A glutamate sits on a helix in the middle of this site, offering a negative charge among methionine, leucine and glutamine neighbours. It belongs to a DUF2250 domain-containing protein from Thermoplasmatales, the target for a series of nanobody variants.

Target sequence: MEDAEIKKKLAMDHQMLMVLEHFQLAKLDYAKNVKIYTSIPQENVEIYIERLYSMELLEKYSGSSVKRTQAKLKKTNEVHKHHTYYELTNKGHYILKDMTEKEYIKYLQVECLKLLVLKRLRKENREKCAKLYDMGLMDKNYEPTSMGLAVVDLARRRQIKIL

Starting nanobody: QVQLQESGGGLVQPGGSLRLSCAASGFTFSDYAMSWVRQAPGEGREWVSYIRSFLGSTYYARSVKGRFTIARDNVKNTLYLLMDSLKSDDTAVYYCARTDLYGGRGLTYDHWGQGTQVTVSS

Here is the predicted structure of the unmutated complex.
């Protein structure tokens, strides 16, 4: 899978990006602990980890024990690990480094953001702009989320005309 | 000449609230992830919270999750920590730190503020 396609998938699925970002913070972790820190349901975390693994952004840790020096968010050392632990690959590290504001902007649905901010989302354009919900920028009531407001602020700072 | 200056610390009773601020200058604030790190008397530094440079993804240590809120204002170049339901265990010097996530070592910090004292005492 090409790097540009990977970046597009991450930009279009904020929860998957959050799961990947978690491993920058944790270095080494497992699905249940990812759930605790991200508040993403564990079943969904497991799906995201599998996708990130298949994209070669995560790899499985093969060691038999886990120490707090390796797993930065771990509460206690683990002499014999009881979970499948993952860590970022080199590709995972550089893809996250490349996920800049400038890169993310390429995937913004500017017209949909404009409609959302102006409260002009009608039934005829809700399906077209459904990606705002998938990206976590719009709630089920078609109102901006806190993330949606942050993206509007980002667009304003970068002089992308929304209003 | 990166500068980070914390403020807003003080003495508060258990169950009270404080808001810490960190004024940033000398760099493009919006391009950097930022953290709060605290140090209790006689202890090492403990990561408290982290906020990503864009999109505002936030993370919290288990000991503070649900009680503390990290926020940033990229227009005012200011980082915040809203602390609610304070406990005696939260007594520490709180540092604002510019965060580096690259290099595969987890959270690392390349610049620190001077800190602000928070004391929770009955």
């Amino acid at each position: 899978m090409e790097d540009a396609e990977i970046k597009k998938k991450l930009a279009m699925d904020h929860q998957m990006l959050m799961v990947l970002e978690h491993f920058q913070l944790a270095k080494l972790d497992y699905a249940k602990n990812v759930k605790i820190y991200t508040s993403i349901p564990q079943e969904n975390v497991e799906i995201y980890i599998e996708r990130l693994y298949s994209m070669e952004l995560l790899e499985k840790y093969s060691g038999s024990s886990v120490k707090r020096t390796q797993a930065k968010l771990k509460k206690t050392n683990e002499v014999h690990k009881h979970h499948t632990y993952y860590e970022l690959t080199n590709k995972g590290h550089y893809i996250l480094k490349d996920m800049t504001e400038k890169e993310y902007i390429k995937y913004l649905q500017v017209e949909c953001l404009k409609l959302l901010v102006l409260k002009r989302l009608r039934k005829e354009n809700r399906e077209k702009c459904a990606k705002l919900y998938d990206m976590g920028l719009m709630d089920k009531n078609y109102e901006p989320t806190s993330m949606g407001l942050a993206v509007v602020d980002l667009a304003r700072r970068r002089q992308i005309k929304i209003l | 000449q990166v500068q980070l200056q914390e403020s807003g610390g003080g003495l508060v009773q258990p169950g009270g609230s404080l808001r810490l601020s960190c004024a940033a200058s000398g760099f493009t604030f919006s391009d950097y992830a930022m953290s709060w790190v605290r140090q209790a008397p006689g202890e090492g530094r403990e990561w408290v919270s982290y906020i990503r440079s864009f999109l505002g993804s936030t993370y919290y240590a288990r000991s503070v999750k649900g009680r503390f809120t990290i926020a940033r204002d990229n227009v005012k170049n200011t980082l915040y920590l809203l602390m609610d339901s304070l406990k005696s265990d939260d007594t520490a010097v709180y540092y604002c730190a510019r965060t580096d996530l690259y290099g595969g070592r987890g959270l690392t910090y390349d610049h620190w503020g001077q800190g602000t004292q928070v004391t929770v005492s009955s």

All structures and binding effects described here are calculated, and only experiments could confirm them.

The glutamate is target Glu21, and it faces the nanobody's CDR2. Framework residues reach target Tyr37, while CDR3 lies against target Gln24 and Leu25. Each trial modifies the reference, meaning the best design so far, which is initially the starting nanobody.

The first trial, Arg52Leu, replaces a CDR2 arginine that forms a salt bridge with target Glu21 and a hydrogen bond to Gln24. Predicted affinity decreases sharply. No reliable pose emerges, but leucine can supply neither polar interaction, which probably accounts for the loss.

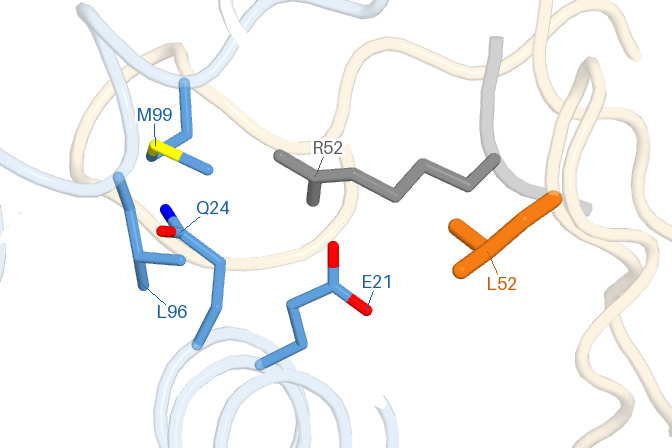
Arg52Leu near target Glu21 and Gln24, with the old side chain in gray, the new one in orange and target residues in blue. These views use one predicted model apiece and draw its polar contacts as dashes; a bond that most other predictions lack is treated as absent in the text.

Tyr50Phe removes the hydroxyl from a CDR2 tyrosine that only grazes target Leu25. The variant underperforms in silico. Its placement is uncertain, and so slight an original contact does not explain the result.

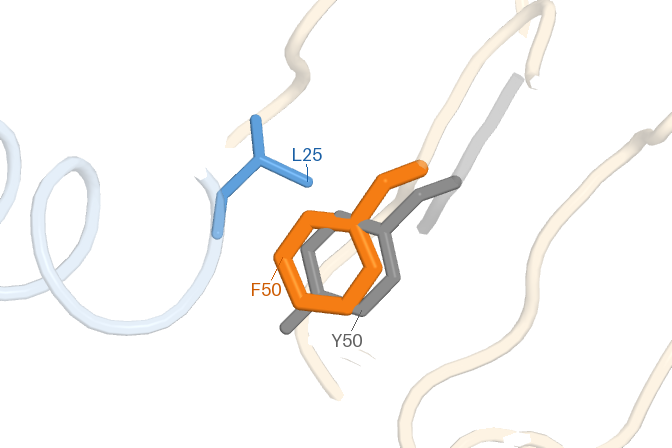
Tyr50Phe beside target Leu25.

Ser30Tyr/Arg52Gln/Tyr59Gly alters a CDR1 serine at the fringe of target Glu101 and Arg157, the arginine paired with Glu21, and a CDR2 tyrosine that rests on target Leu25 and hydrogen-bonds to the Met18 backbone. The combination is predicted to bind worse, and its geometry is unresolved. Losing either the charge or the ring at position 59 could be responsible.

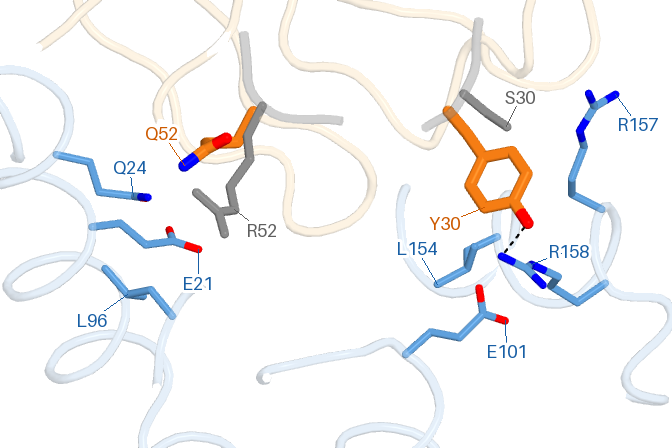
Arg52Gln and Ser30Tyr with target Glu21, Gln24, Glu101 and Arg157.

In Tyr50Gly/Phe54Arg/Gly104Arg, the CDR2 phenylalanine being replaced lies against target Thr100, Glu101, Tyr104 and Leu154. The tyrosine skims target Leu25, and the CDR3 glycine skims Lys27 and His93. This variant is far inferior by the score and yields no dependable pose. Lost aromatic packing is a plausible cause, although the substitutions cannot be judged separately.

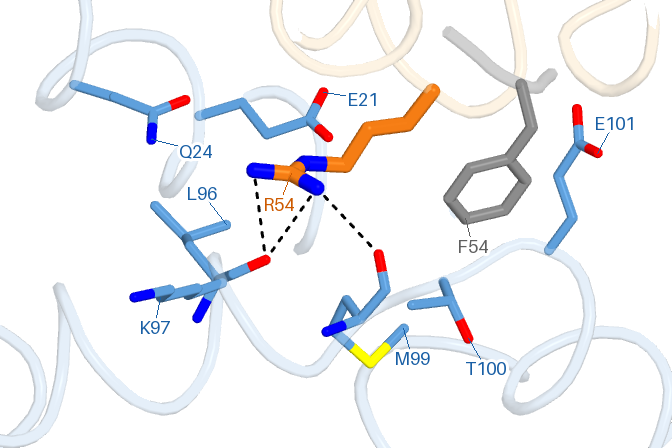
Phe54Arg near target Met99, Thr100 and Glu101.

Asp31Asn/Tyr102Ala/Leu107Gly neutralizes a CDR1 aspartate close to the like charge of target Glu101 and trims CDR3 side chains that touch target Lys97 and Leu25. Predicted affinity decreases, and the complex cannot be placed with confidence. Any relief from repulsion may be outweighed by the loss of CDR3 packing.

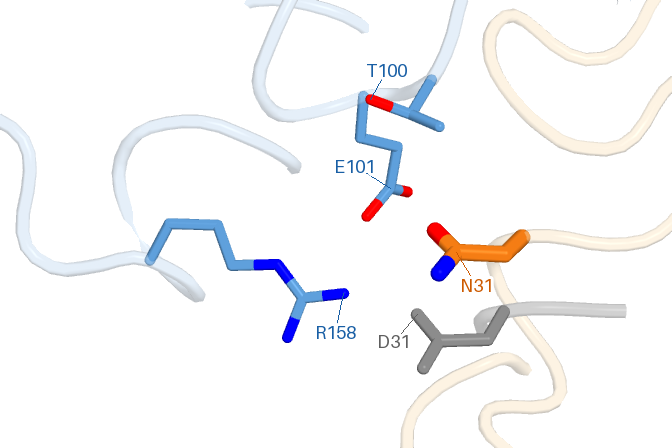
Asp31Asn with target Thr100, Glu101 and Arg158.

Ser57His enlarges a CDR2 serine that scarcely reaches target His14, Met18 and Glu21. The variant is predicted to bind far better and becomes the reference. The histidine lies against target Leu17, Met18 and Glu21 and hydrogen-bonds to the glutamate. Its ring apparently fills space that serine leaves open while giving the carboxylate a polar partner. The gain comes despite binder Arg62 now approaching the like charge of target Lys75.

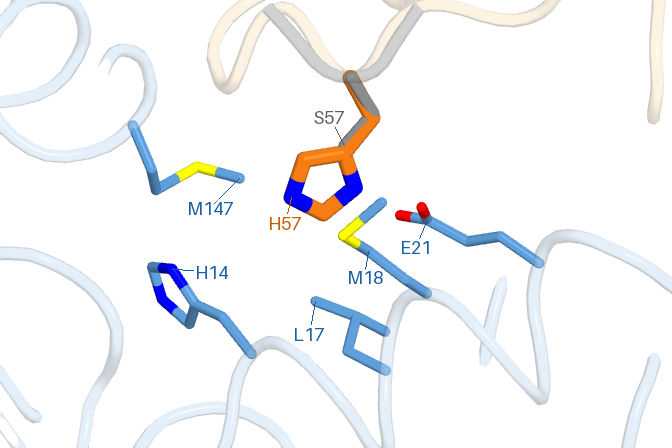
Ser57His among target His14, Leu17, Met18 and Glu21.

Arg52Lys changes the side chain that engages target Glu21 and Gln24 to a shorter amine. It outperforms the reference in silico and is carried forward. Lysine keeps the salt bridge but gives up the Gln24 hydrogen bond. Elsewhere, binder Trp47 gains contact with target Tyr37, while binder Leu101 and Leu107 engage target Leu25 through packing and a backbone hydrogen bond, respectively. A slimmer cation may let the surrounding surface settle closer.

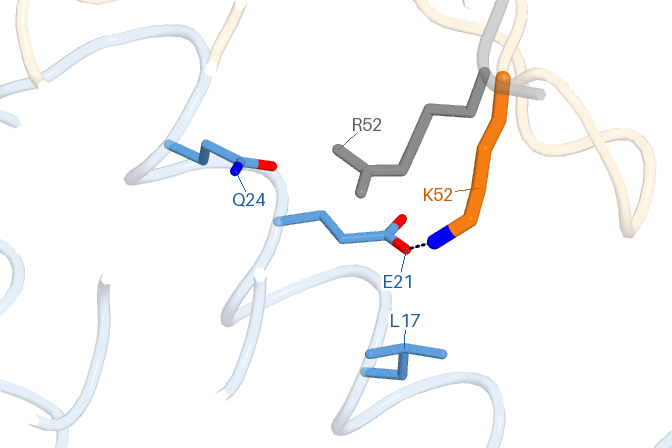
Arg52Lys with target Leu17, Glu21 and Gln24.

Phe54Asn puts a small amide in place of the ring that rests on target Thr100, Glu101 and Tyr104. Predicted affinity falls steeply. The asparagine hydrogen-bonds to the backbone of target Met99, and binder Lys52 and Leu55 gain hydrogen bonds too, but these seem a poor exchange for broad aromatic contact.

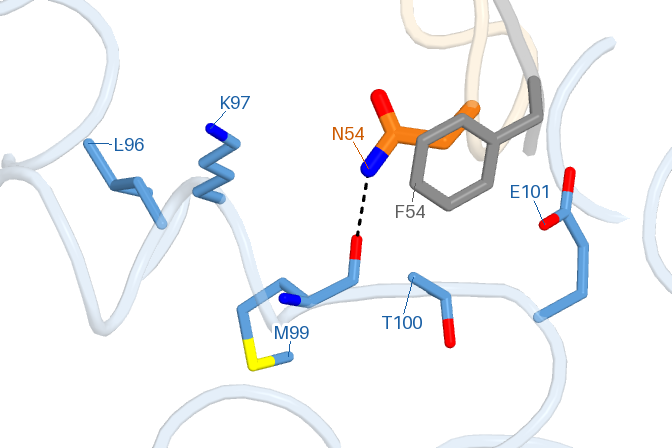
Phe54Asn near target Met99, Thr100 and Glu101, with the old binder laid onto the new pose.

Tyr59Met replaces a ring that now touches target His22 and Leu25 and hydrogen-bonds to the Met18 backbone. The result is inferior by the score. Methionine retains the packing partners and adds target Tyr37, but the hydrogen bond disappears. The position may prefer a rigid ring bearing a donor to a flexible nonpolar chain.

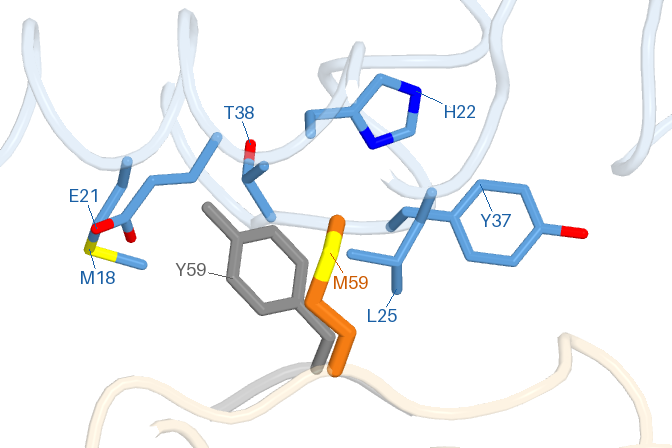
Tyr59Met among target Met18, His22, Leu25 and Tyr37.

Asp31Thr/Tyr59Trp/Leu101Tyr changes the same tyrosine, along with an aspartate now grazing target Arg158 and a CDR3 leucine lying on target Gln24 and Leu25. Predicted affinity increases, and all three substitutions enter the reference. Tryptophan spreads over target Met18, Glu21, His22 and Leu25 and hydrogen-bonds to His22. Binder Thr31 stays peripheral, while Tyr101 touches target Gln24, which also regains its bond to binder Lys52 and gains packing from Leu107. Binder Tyr102 leaves target Lys97, and Leu107 loses its backbone bond. The indole's breadth and donor group offer a likely explanation, but its contribution is not isolated.

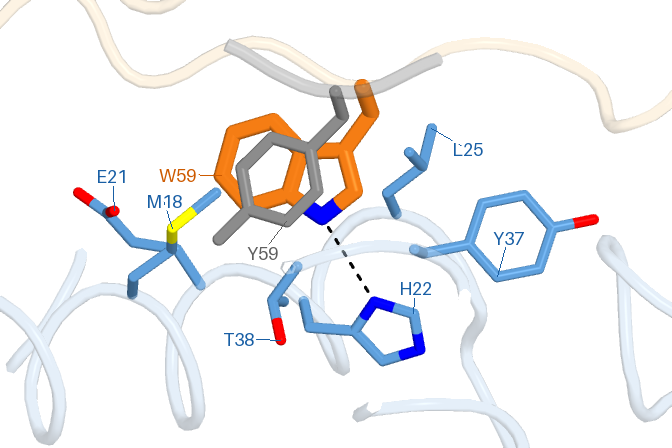
Tyr59Trp among target Met18, Glu21, His22 and Leu25.

Tyr50Arg/Leu55Arg/Leu107Val exchanges a tyrosine at the edge of target Gln24 and Leu25, a CDR2 leucine against target His14 and Tyr104, and a CDR3 leucine against Gln24 and Leu25. The variant underperforms badly in silico, with no trustworthy pose. Placing arginines in partly nonpolar surroundings may be costly, as may shortening the CDR3 side chain.

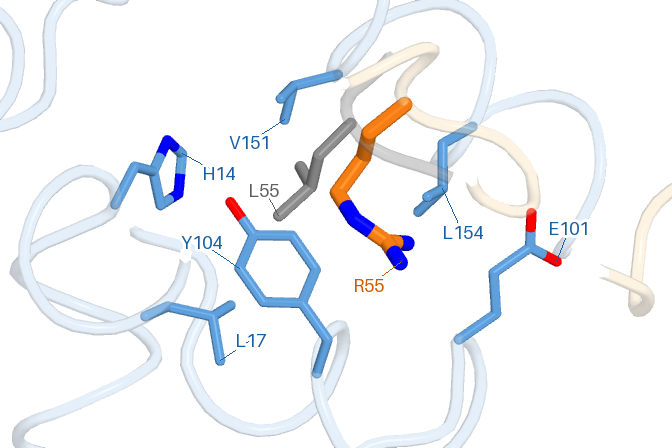
Leu55Arg near target His14, Leu17 and Tyr104, with the variant laid onto the earlier design's pose.

Phe54Lys/Gly104Lys/Arg105Ile replaces the ring lodged among target Met99, Thr100, Glu101, Tyr104 and Leu154, a glycine whose backbone hydrogen-bonds to target His93, and an arginine that brushes that histidine. It is predicted to bind much worse. Binder Lys54 makes only glancing contact and Lys104 none that persists, although Ile105 settles against target Gln24, Lys27 and His93. The loss fits a need for nonpolar bulk at position 54, but the missing His93 bond could also contribute.

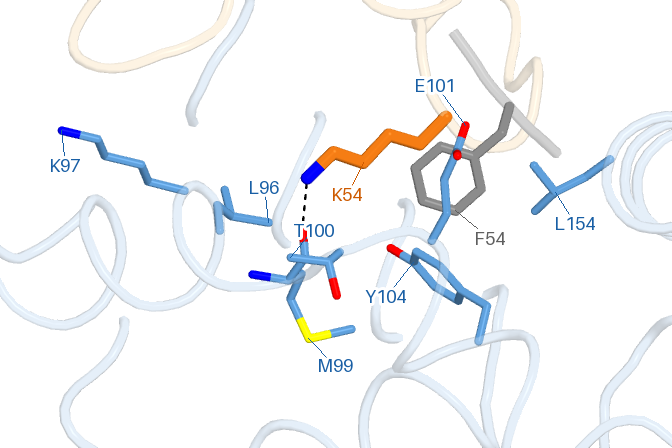
Phe54Lys with target Met99, Thr100, Glu101, Tyr104 and Leu154.

Arg105Glu reverses the charge of the CDR3 residue bordering target His93. Predicted affinity is essentially unchanged, so the reference stands. The glutamate forms a salt bridge with target Lys27, while binder Lys52 and Leu107 lose contacts with target Gln24. These effects may cancel, or an ion pair at the rim may be worth little.

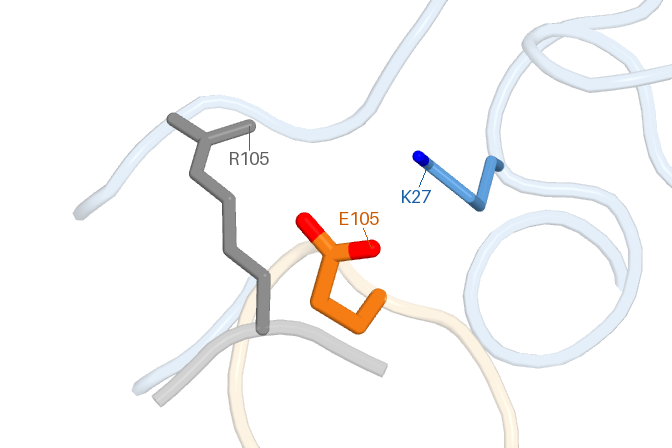
Arg105Glu and target Lys27, with the old binder laid onto the new pose.

Thr31Ala shortens a CDR1 residue that just reaches target Arg158. The variant is level with the reference by the score and is not retained. Alanine has no lasting contact, suggesting that the threonine contributes little.

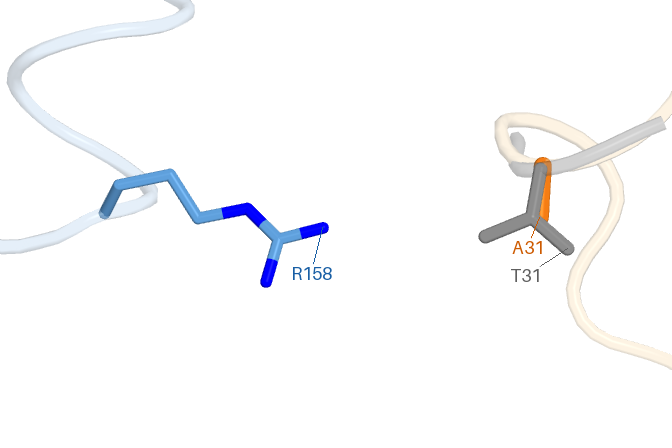
Thr31Ala near target Arg158.

Tyr101Ser removes the CDR3 ring lying on target Gln24. It is predicted to bind about equally well, and the reference is kept. The serine's backbone hydrogen-bonds to Gln24 and binder Tyr102 returns to target Lys97, though binder Leu107 loses its Gln24 contact. The loop appears able to trade one interaction for another.

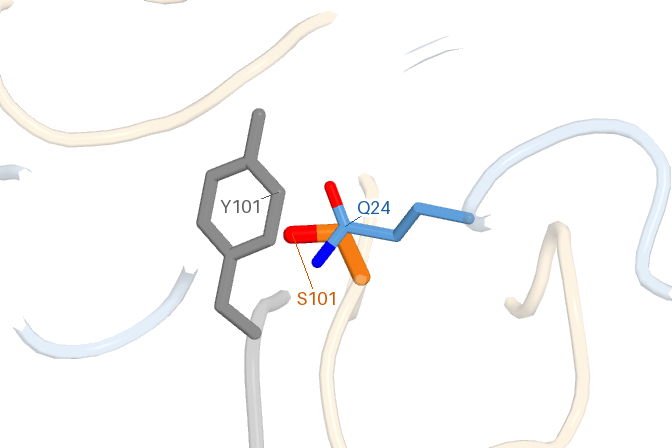
Tyr101Ser beside target Gln24.

The best design overall carries Asp31Thr/Arg52Lys/Ser57His/Tyr59Trp/Leu101Tyr. It is far superior to the starting nanobody by the score, and its interface is modelled with confidence.

Final nanobody: QVQLQESGGGLVQPGGSLRLSCAASGFTFSTYAMSWVRQAPGEGREWVSYIKSFLGHTWYARSVKGRFTIARDNVKNTLYLLMDSLKSDDTAVYYCARTDYYGGRGLTYDHWGQGTQVTVSS

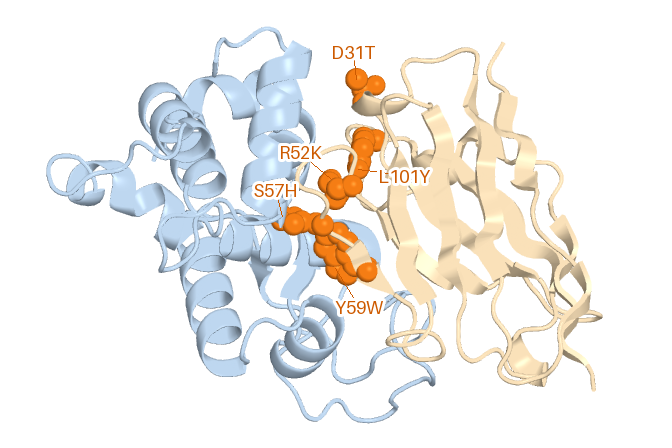
The whole final complex, with the target in pale blue, the binder in pale orange and side chains that differ from the start as orange spheres.

Against this target, the predictions favor an interface centred on CDR2. Target Glu21 is best served by a positive side chain at binder position 52, preferably lysine, and a histidine at 57 that both packs and hydrogen-bonds. Phenylalanine at 54 and leucine at 55 cover the patch around target Tyr104, and position 59 suits an aromatic ring with a hydrogen-bond donor. Framework Trp47, Arg62 and Lys65, which are never varied, meet the region around target Tyr37. In CDR3, Gly104 bonds to target His93 and Leu107 covers Gln24 and Leu25.

Binder positions 31, 101 and 105 tolerate the single substitutions tried, whereas Tyr50 is better left intact despite its slight contact. The predictions argue against removing the charge at 52, replacing the ring at 59 with a flexible chain, or exchanging the ring at 54 for a polar or charged group.